# Mutating a nanobody against a bacterial NTF2 fold domain-containing protein

The target was a bacterial NTF2 fold domain-containing protein.

Target sequence: MNLSHREPSLFSKTAWAVVFALLFSSVAIAEHSYTPPQGFVPDERTAISVAEAILTPIYGSNKIRSERPFKAMLKGDVWVVSGSLPRGWGGGVAVIELRKDDGRVLRVSHGK

Starting nanobody (numbered sequentially, as is the target): EVQLVESGGGLVQAGGSLRLSCVASGIDIRGSILAWYRQPPGNERDWVATILGRNTYYADSVKGRFTVSRDNAKNTLYLQMNSLEPEDTATYYCWDFKRQIWGQGTLVTVSS

Computed backbone of the complex, before any changes:
Amino acid sequence: MNLSHREPSLFSKTAWAVVFALLFSSVAIAEHSYTPPQGFVPDERTAISVAEAILTPIYGSNKIRSERPFKAMLKGDVWVVSGSLPRGWGGGVAVIELRKDDGRVLRVSHGK
Amino acid sequence: EVQLVESGGGLVQAGGSLRLSCVASGIDIRGSILAWYRQPPGNERDWVATILGRNTYYADSVKGRFTVSRDNAKNTLYLQMNSLEPEDTATYYCWDFKRQIWGQGTLVTVSS
């Protein structure tokens, strides 16, 4: 005589299916998305190079060249890259903010 | 050794289209910041477009006409150029911002 007649509940089968789907989704997401270990903008030299490339068509090559050297400061996970004031000039310099991990341009300005 | 090799340049009539390729070797382009530059005859090398992770950036002169993209499986960067104008005549170069490496260039000539 069978003393254990309960079938596994539908919840147990559903729980397995959900766990299996979540595991596959996690693997698919990992393969689809990639970020370099040090981020897309890993260092100051890279940050400055990208910044000048983006700023130049916006403000003109002569203006951006005149504001060299550009300097980069890492604040958290954001590169803040700014130009230098030419000697004897009043006014602002170009500034761009780049996310270190994915390279997103967060702000572009030419301050006063 | 890291190399960038451009191809797909040629003679095209104004209003036409052309797709340039830049095949990378020695690096994984998924984690690279790559750009297209162009050097018109007798002029400086000008920035055209950058691909940075999932983000793309374009010079104003090419927005809406040019599209930068990549094929990770082929380790190749593309520049789709539509509605070409004589002013687009240039040698087009692929650039890696991190490694500061140019390709050898591919010539595009747009005739009226």

All structures and outcomes here are computational predictions, a model's informed guesses rather than measured results.

## Trial 1: T56I + K98R

The predicted effect of T56I + K98R was stronger binding. In CDR2, neither threonine nor isoleucine at 56 touched the target consistently. In CDR3, R98 lay against target P42, as lysine had, and kept the positive charge. The contacts did not explain the gain. Both mutations were carried forward in the reference, the best design so far.

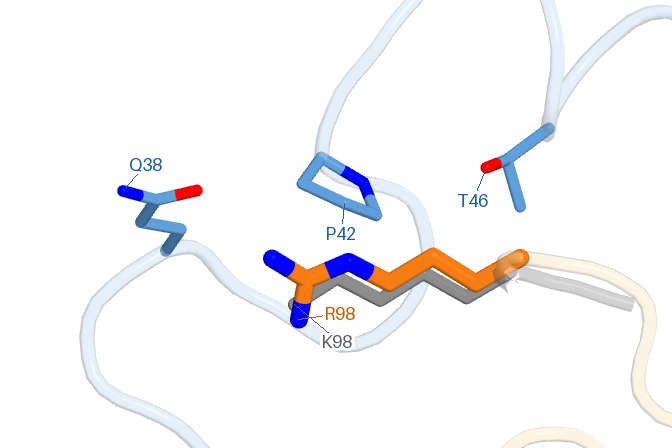
K98R near target Q38, P42 and T46, with the old side chain gray, the new one orange and target residues blue. Throughout, dashed lines are the polar contacts of just the one model drawn; the text goes by what most predictions agree on, which may be fewer bonds.

## Trial 2: G53A

The G53A variant was expected to bind on par with the reference. Glycine in CDR2 had only grazed target F40, whereas alanine's methyl group rested against F40 and D102. The extra contact brought no evident benefit, and glycine stayed.

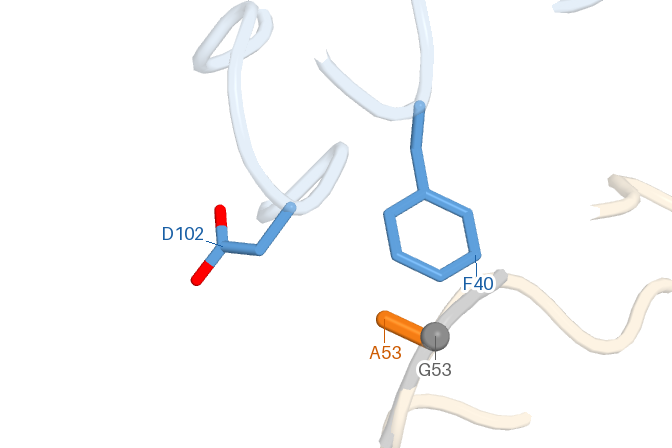
G53A beside target F40 and D102.

## Trial 3: I33E + L52Q

When I33E + L52Q was modeled, the complex was severely destabilized, with no reliable placement of the binder. I33 in CDR1 had covered target F40, V41 and V50, while L52 in CDR2 had met F40 and G103. Burying charged or polar groups against this greasy surface probably cost hydration without adequate compensation. The pair was discarded.

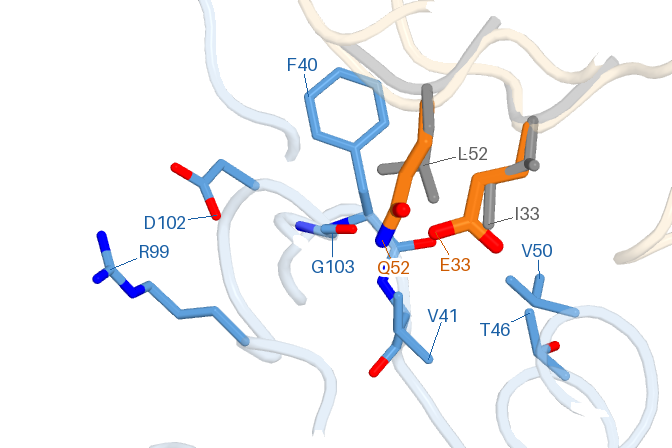
I33E + L52Q laid onto the earlier pose, near target F40, V41, V50 and G103.

## Trial 4: I33Y + W95Q

With I33Y + W95Q, predicted affinity fell. Y33 hydrogen-bonded to the target F40 backbone and touched F40 and T46, giving up V41 and V50. Q95 in CDR3 lost tryptophan's faint touch on target S49. The binder shifted, its N55 reaching target R104 and its Q100 leaving target R45. Tyrosine may have been too bulky, though W95Q could also have been responsible. Neither was kept.

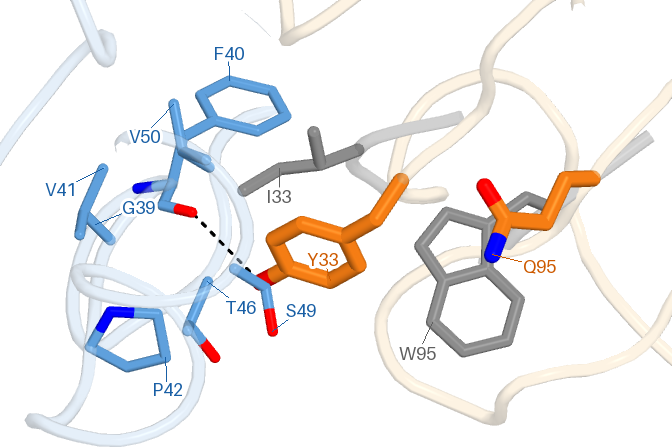
I33Y + W95Q near target F40, T46, S49 and V50.

## Trial 5: L52N

Per the model, L52N probably left affinity about the same. However, the binder adopted a different pose, in which N52 hydrogen-bonded to the target G88 backbone instead of meeting F40 and G103. The tie therefore said little about whether asparagine suited the original site. Leucine was retained.

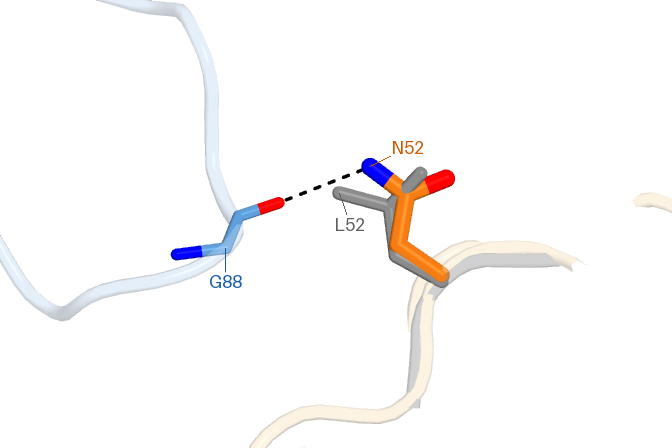
L52N beside target G88, with the old binder laid onto the new pose.

## Trial 6: G31R + R98N

The predicted effect of G31R + R98N was weaker binding. G31 in CDR1 had skimmed target Y34, P36 and F40, whereas arginine leaned on Y34 and hydrogen-bonded to it. The shorter N98 traded firm contact with target P42 for glancing ones with F40, P42, R45 and T46. The pose shifted, and the new hydrogen bond apparently did not offset the costs. The reference stood.

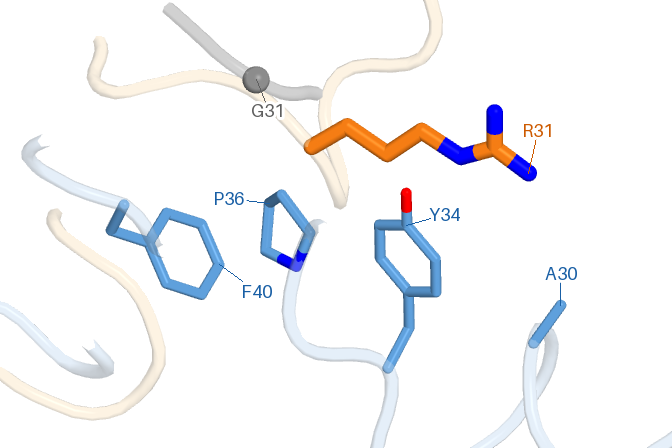
G31R near target Y34, P36 and F40.

## Trial 7: R30K + G53Y + R98W

The R30K + G53Y + R98W variant was expected to bind far more weakly than the reference, and the model could not place it with confidence. Previously, binder R30 in CDR1 had met target Y34, G53 had brushed F40, and R98 had met P42. Two new aromatic side chains may have crowded the interface, but no mutation was isolated and none was kept.

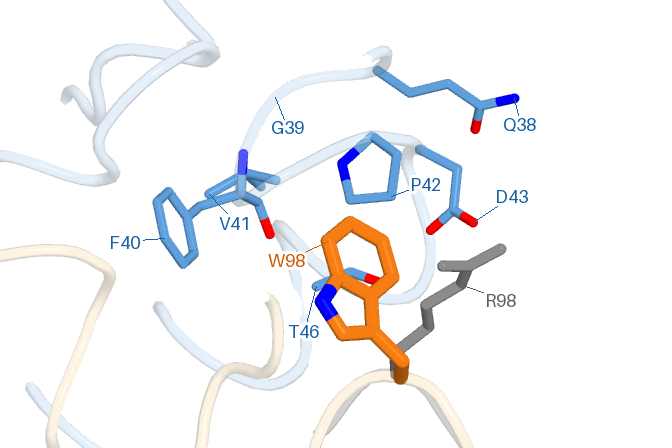
R98W laid onto the earlier pose, near target F40, P42 and T46.

## Trial 8: G31K + R54K + N55S

When G31K + R54K + N55S was modeled, the complex was greatly destabilized and its arrangement became uncertain. In CDR2, R54 had hydrogen-bonded to target H32, and N55 to the target D102 backbone. Disturbing those bonds, or forcing lysine into glycine's place beside target Y34, could have contributed. The variant was dropped.

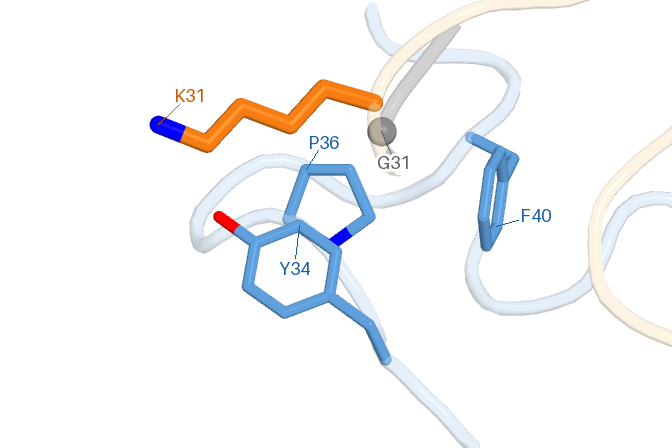
G31K near target Y34, P36 and F40.

## Trial 9: I33V + N55R + Q100R

With I33V + N55R + Q100R, computed affinity declined. The smaller V33 kept target F40 but lost V41 and V50. R55 gave up the hydrogen bond to the target D102 backbone and lay against R104, while R100 in CDR3 lay against target R45. Both arginines thus approached like charges, a possible cost that could not be separated from the lost contacts. The reference was unchanged.

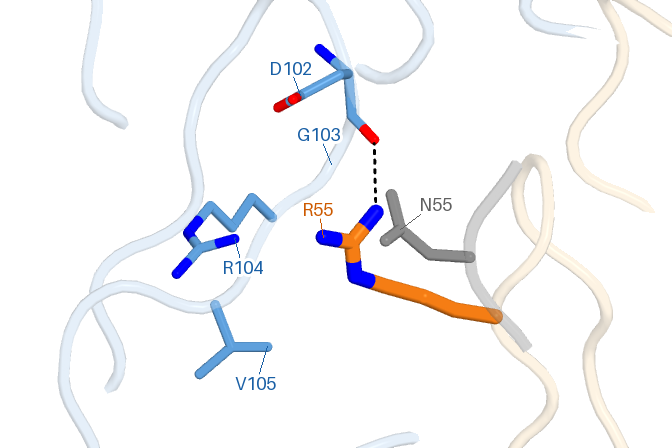
N55R near target D102, G103 and R104.

## Trial 10: F97Y

Per the model, F97Y probably lowered affinity sharply, leaving no trustworthy pose. F97 in CDR3 had nestled against target S49, V50 and A53, on the face of a helix. Tyrosine adds only a hydroxyl at the ring's tip, suggesting that this site lacked either the room or a hydrogen-bond partner for it. The mutation was rejected.

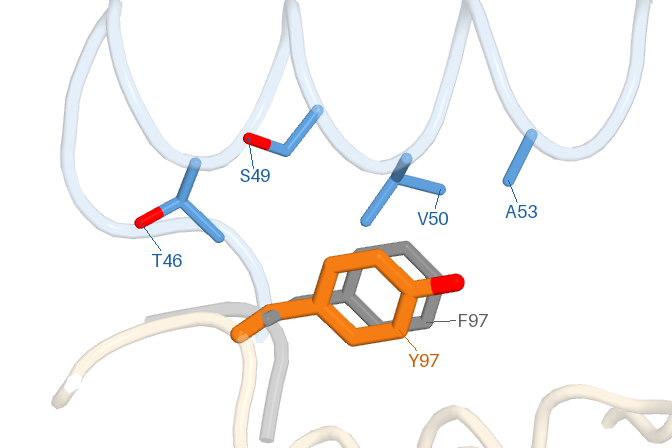
F97Y near target S49, V50 and A53.

## Trial 11: G31R + S32N

The predicted effect of G31R + S32N was much weaker binding, with no dependable model of the complex. Both original CDR1 residues were small and had lightly touched target F40, with G31 also near Y34 and P36. Enlarging them may have crowded the target or reshaped the binder's loop. Neither was adopted.

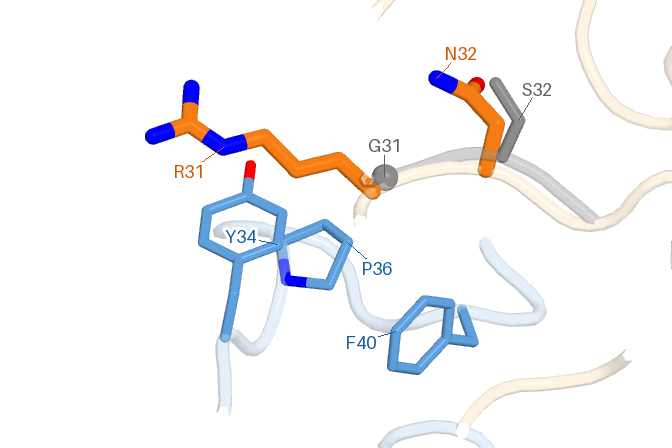
G31R + S32N near target Y34, P36 and F40.

## Trial 12: N55F + F97H + Q100R

The N55F + F97H + Q100R variant was expected to bind far more strongly than the reference. F55 exchanged a hydrogen bond to the target backbone for contact along D102, G103 and R104; aromatic rings can lie favorably against arginine. H97 lost target A53 but kept S49 and V50, and hydrogen-bonded to S49, plausibly because its compact ring placed a nitrogen within reach. R100 rested against target R45 despite their like charges.

Elsewhere, binder A59 reached target P57, and binder I33 lost target F40. No single mutation could be credited, and all three entered the reference.

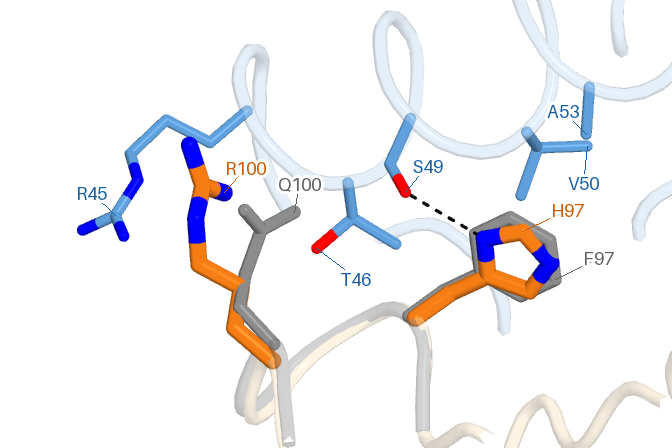
F97H + Q100R near target R45, S49 and V50.

## Trial 13: I33V

When I33V was modeled, the complex was stabilized. Isoleucine had pressed against target V50, whereas valine only brushed F40, T46 and V50. Meanwhile, binder W95 gained a hydrogen bond to target S49, R98 met T46, and R100 hydrogen-bonded to the R45 backbone, although binder A59 left target P57.

Trimming the side chain may have let CDR3 settle against the helix. I33V had been part of the setback in trial 9, but here it was tested alone, in a different background, and it joined the reference.

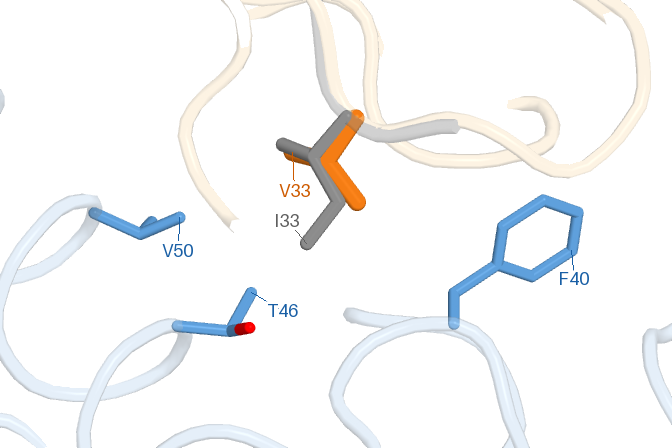
I33V near target F40, T46 and V50, with the old binder laid onto the new pose.

## Trial 14: G31R + H97F

With G31R + H97F, predicted affinity fell steeply. R31 again touched and hydrogen-bonded to target Y34. F97 regained target A53 but could not form histidine's hydrogen bond to S49. As the pose shifted, binder V33 gained target F40, but R30 lost Y34, L52 lost V41, and W95 lost its own bond to S49. Either mutation could have driven these changes, and both were discarded.

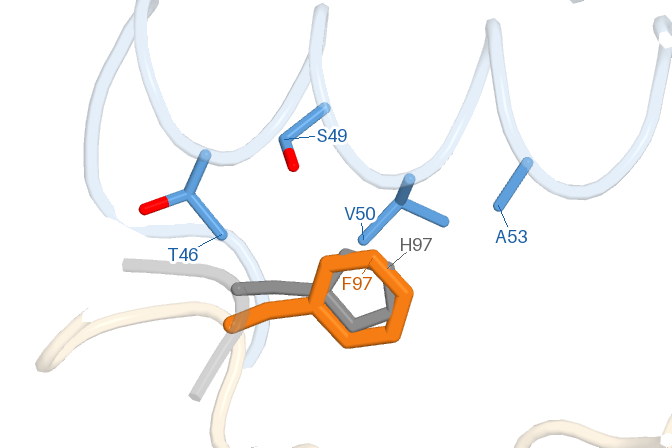
H97F near target S49, V50 and A53.

## Trial 15: R98K + R100Y

Per the model, R98K + R100Y probably did not alter affinity appreciably. K98 kept target T46 and added P42. Y100 preserved the contact with target R45 and the hydrogen bond to its backbone, and also reached S49. Removing the like-charge pairing brought no net gain, hinting that it had cost little. Both arginines stayed.

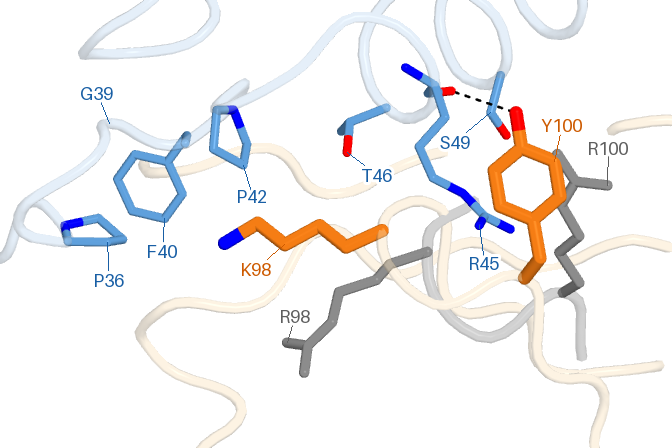
R98K + R100Y near target P42, R45, T46 and S49.

## Trial 16: R30F + R99Y + R100L

The predicted effect of R30F + R99Y + R100L was far weaker binding. F30 still met target Y34, and Y99 in CDR3 grazed target R45 as arginine had. L100 touched R45 without hydrogen-bonding to its backbone, while binder R98 gained target P42. The lost bond may have mattered, but these modest changes hardly explained so large a drop. The reference held.

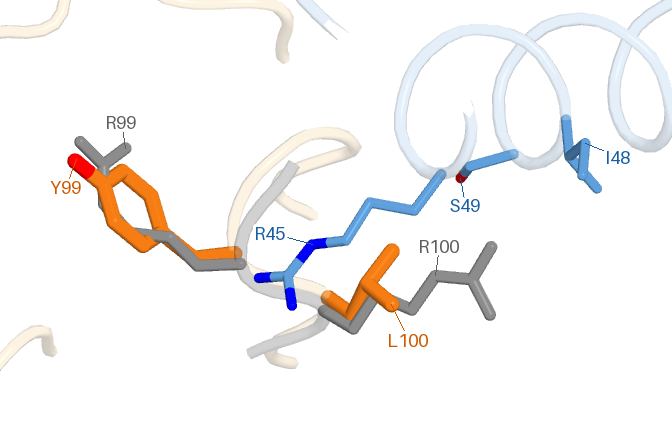
R99Y + R100L near target R45, I48 and S49.

## Trial 17: R30L + R54K

The R30L + R54K variant was expected to bind about as well as the reference. L30 lay against target Y34, suggesting that this contact needed no charge. K54, like the arginine before it, remained close to the positively charged target R104. Neither mutation was carried forward.

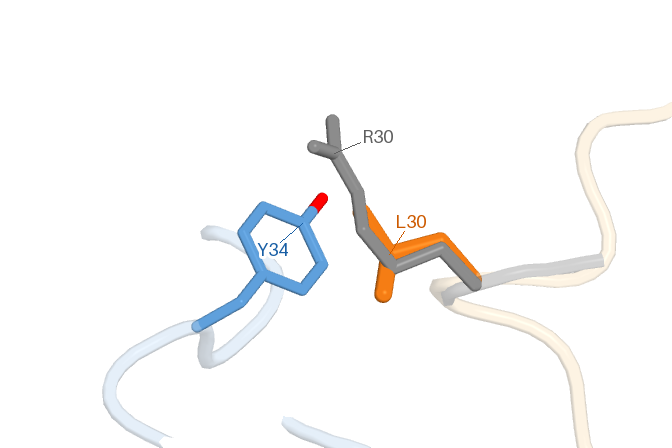
R30L beside target Y34.

## Trial 18: Y57R

When Y57R was modeled, the complex was heavily destabilized and no convincing pose emerged. Y57 in CDR2 had lain against target I54 and V105 and hydrogen-bonded to the backbone of G103 and V105. Flexible, charged arginine probably could not reproduce that combination of hydrophobic fit and bonding geometry. Tyrosine stayed.

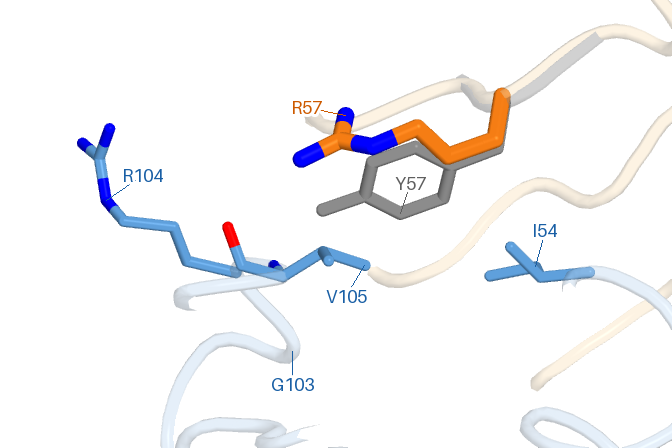
Y57R laid onto the earlier pose, near target I54, G103, R104 and V105.

## The final design and what the target wants

The best design came from trial 13 and carried I33V + N55F + T56I + F97H + K98R + Q100R. It had a confidently modeled interface and was predicted to bind far better than the start.

Final sequence: EVQLVESGGGLVQAGGSLRLSCVASGIDIRGSVLAWYRQPPGNERDWVATILGRFIYYADSVKGRFTVSRDNAKNTLYLQMNSLEPEDTATYYCWDHRRRIWGQGTLVTVSS

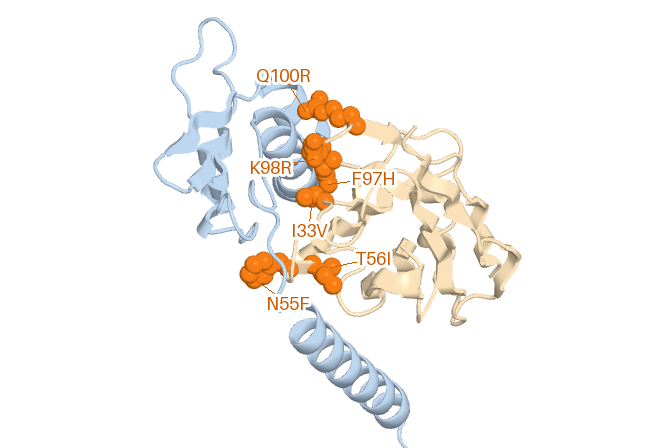
The final complex, with the target pale blue, the binder pale orange and side chains differing from the start as orange spheres.

Along the target's D102–V105 loop, the predictions favored tyrosine at binder position 57, supplying both hydrophobic contact and backbone hydrogen bonds. Beside it, the best design had aromatic F55 against target R104, and aliphatic L52 against target F40, V41 and G103.

Along the target's R45–A53 helix, they favored designs with H97 and W95 hydrogen-bonding to S49, helped by small, hydrophobic V33. Long, basic arginine or lysine served at binder position 98, and arginine or tyrosine at 100, each bonding to the target R45 backbone. At the edge, arginine or leucine at binder position 30 could meet target Y34. Framework W47 covered target A53, I54 and P57, and framework E44 formed a salt bridge with target R65, though neither was varied.

The predictions argued most clearly against tyrosine at binder position 97 and arginine at 57. They also disfavored long side chains at 31 and charged or bulky ones at 33, although those appeared only alongside other mutations.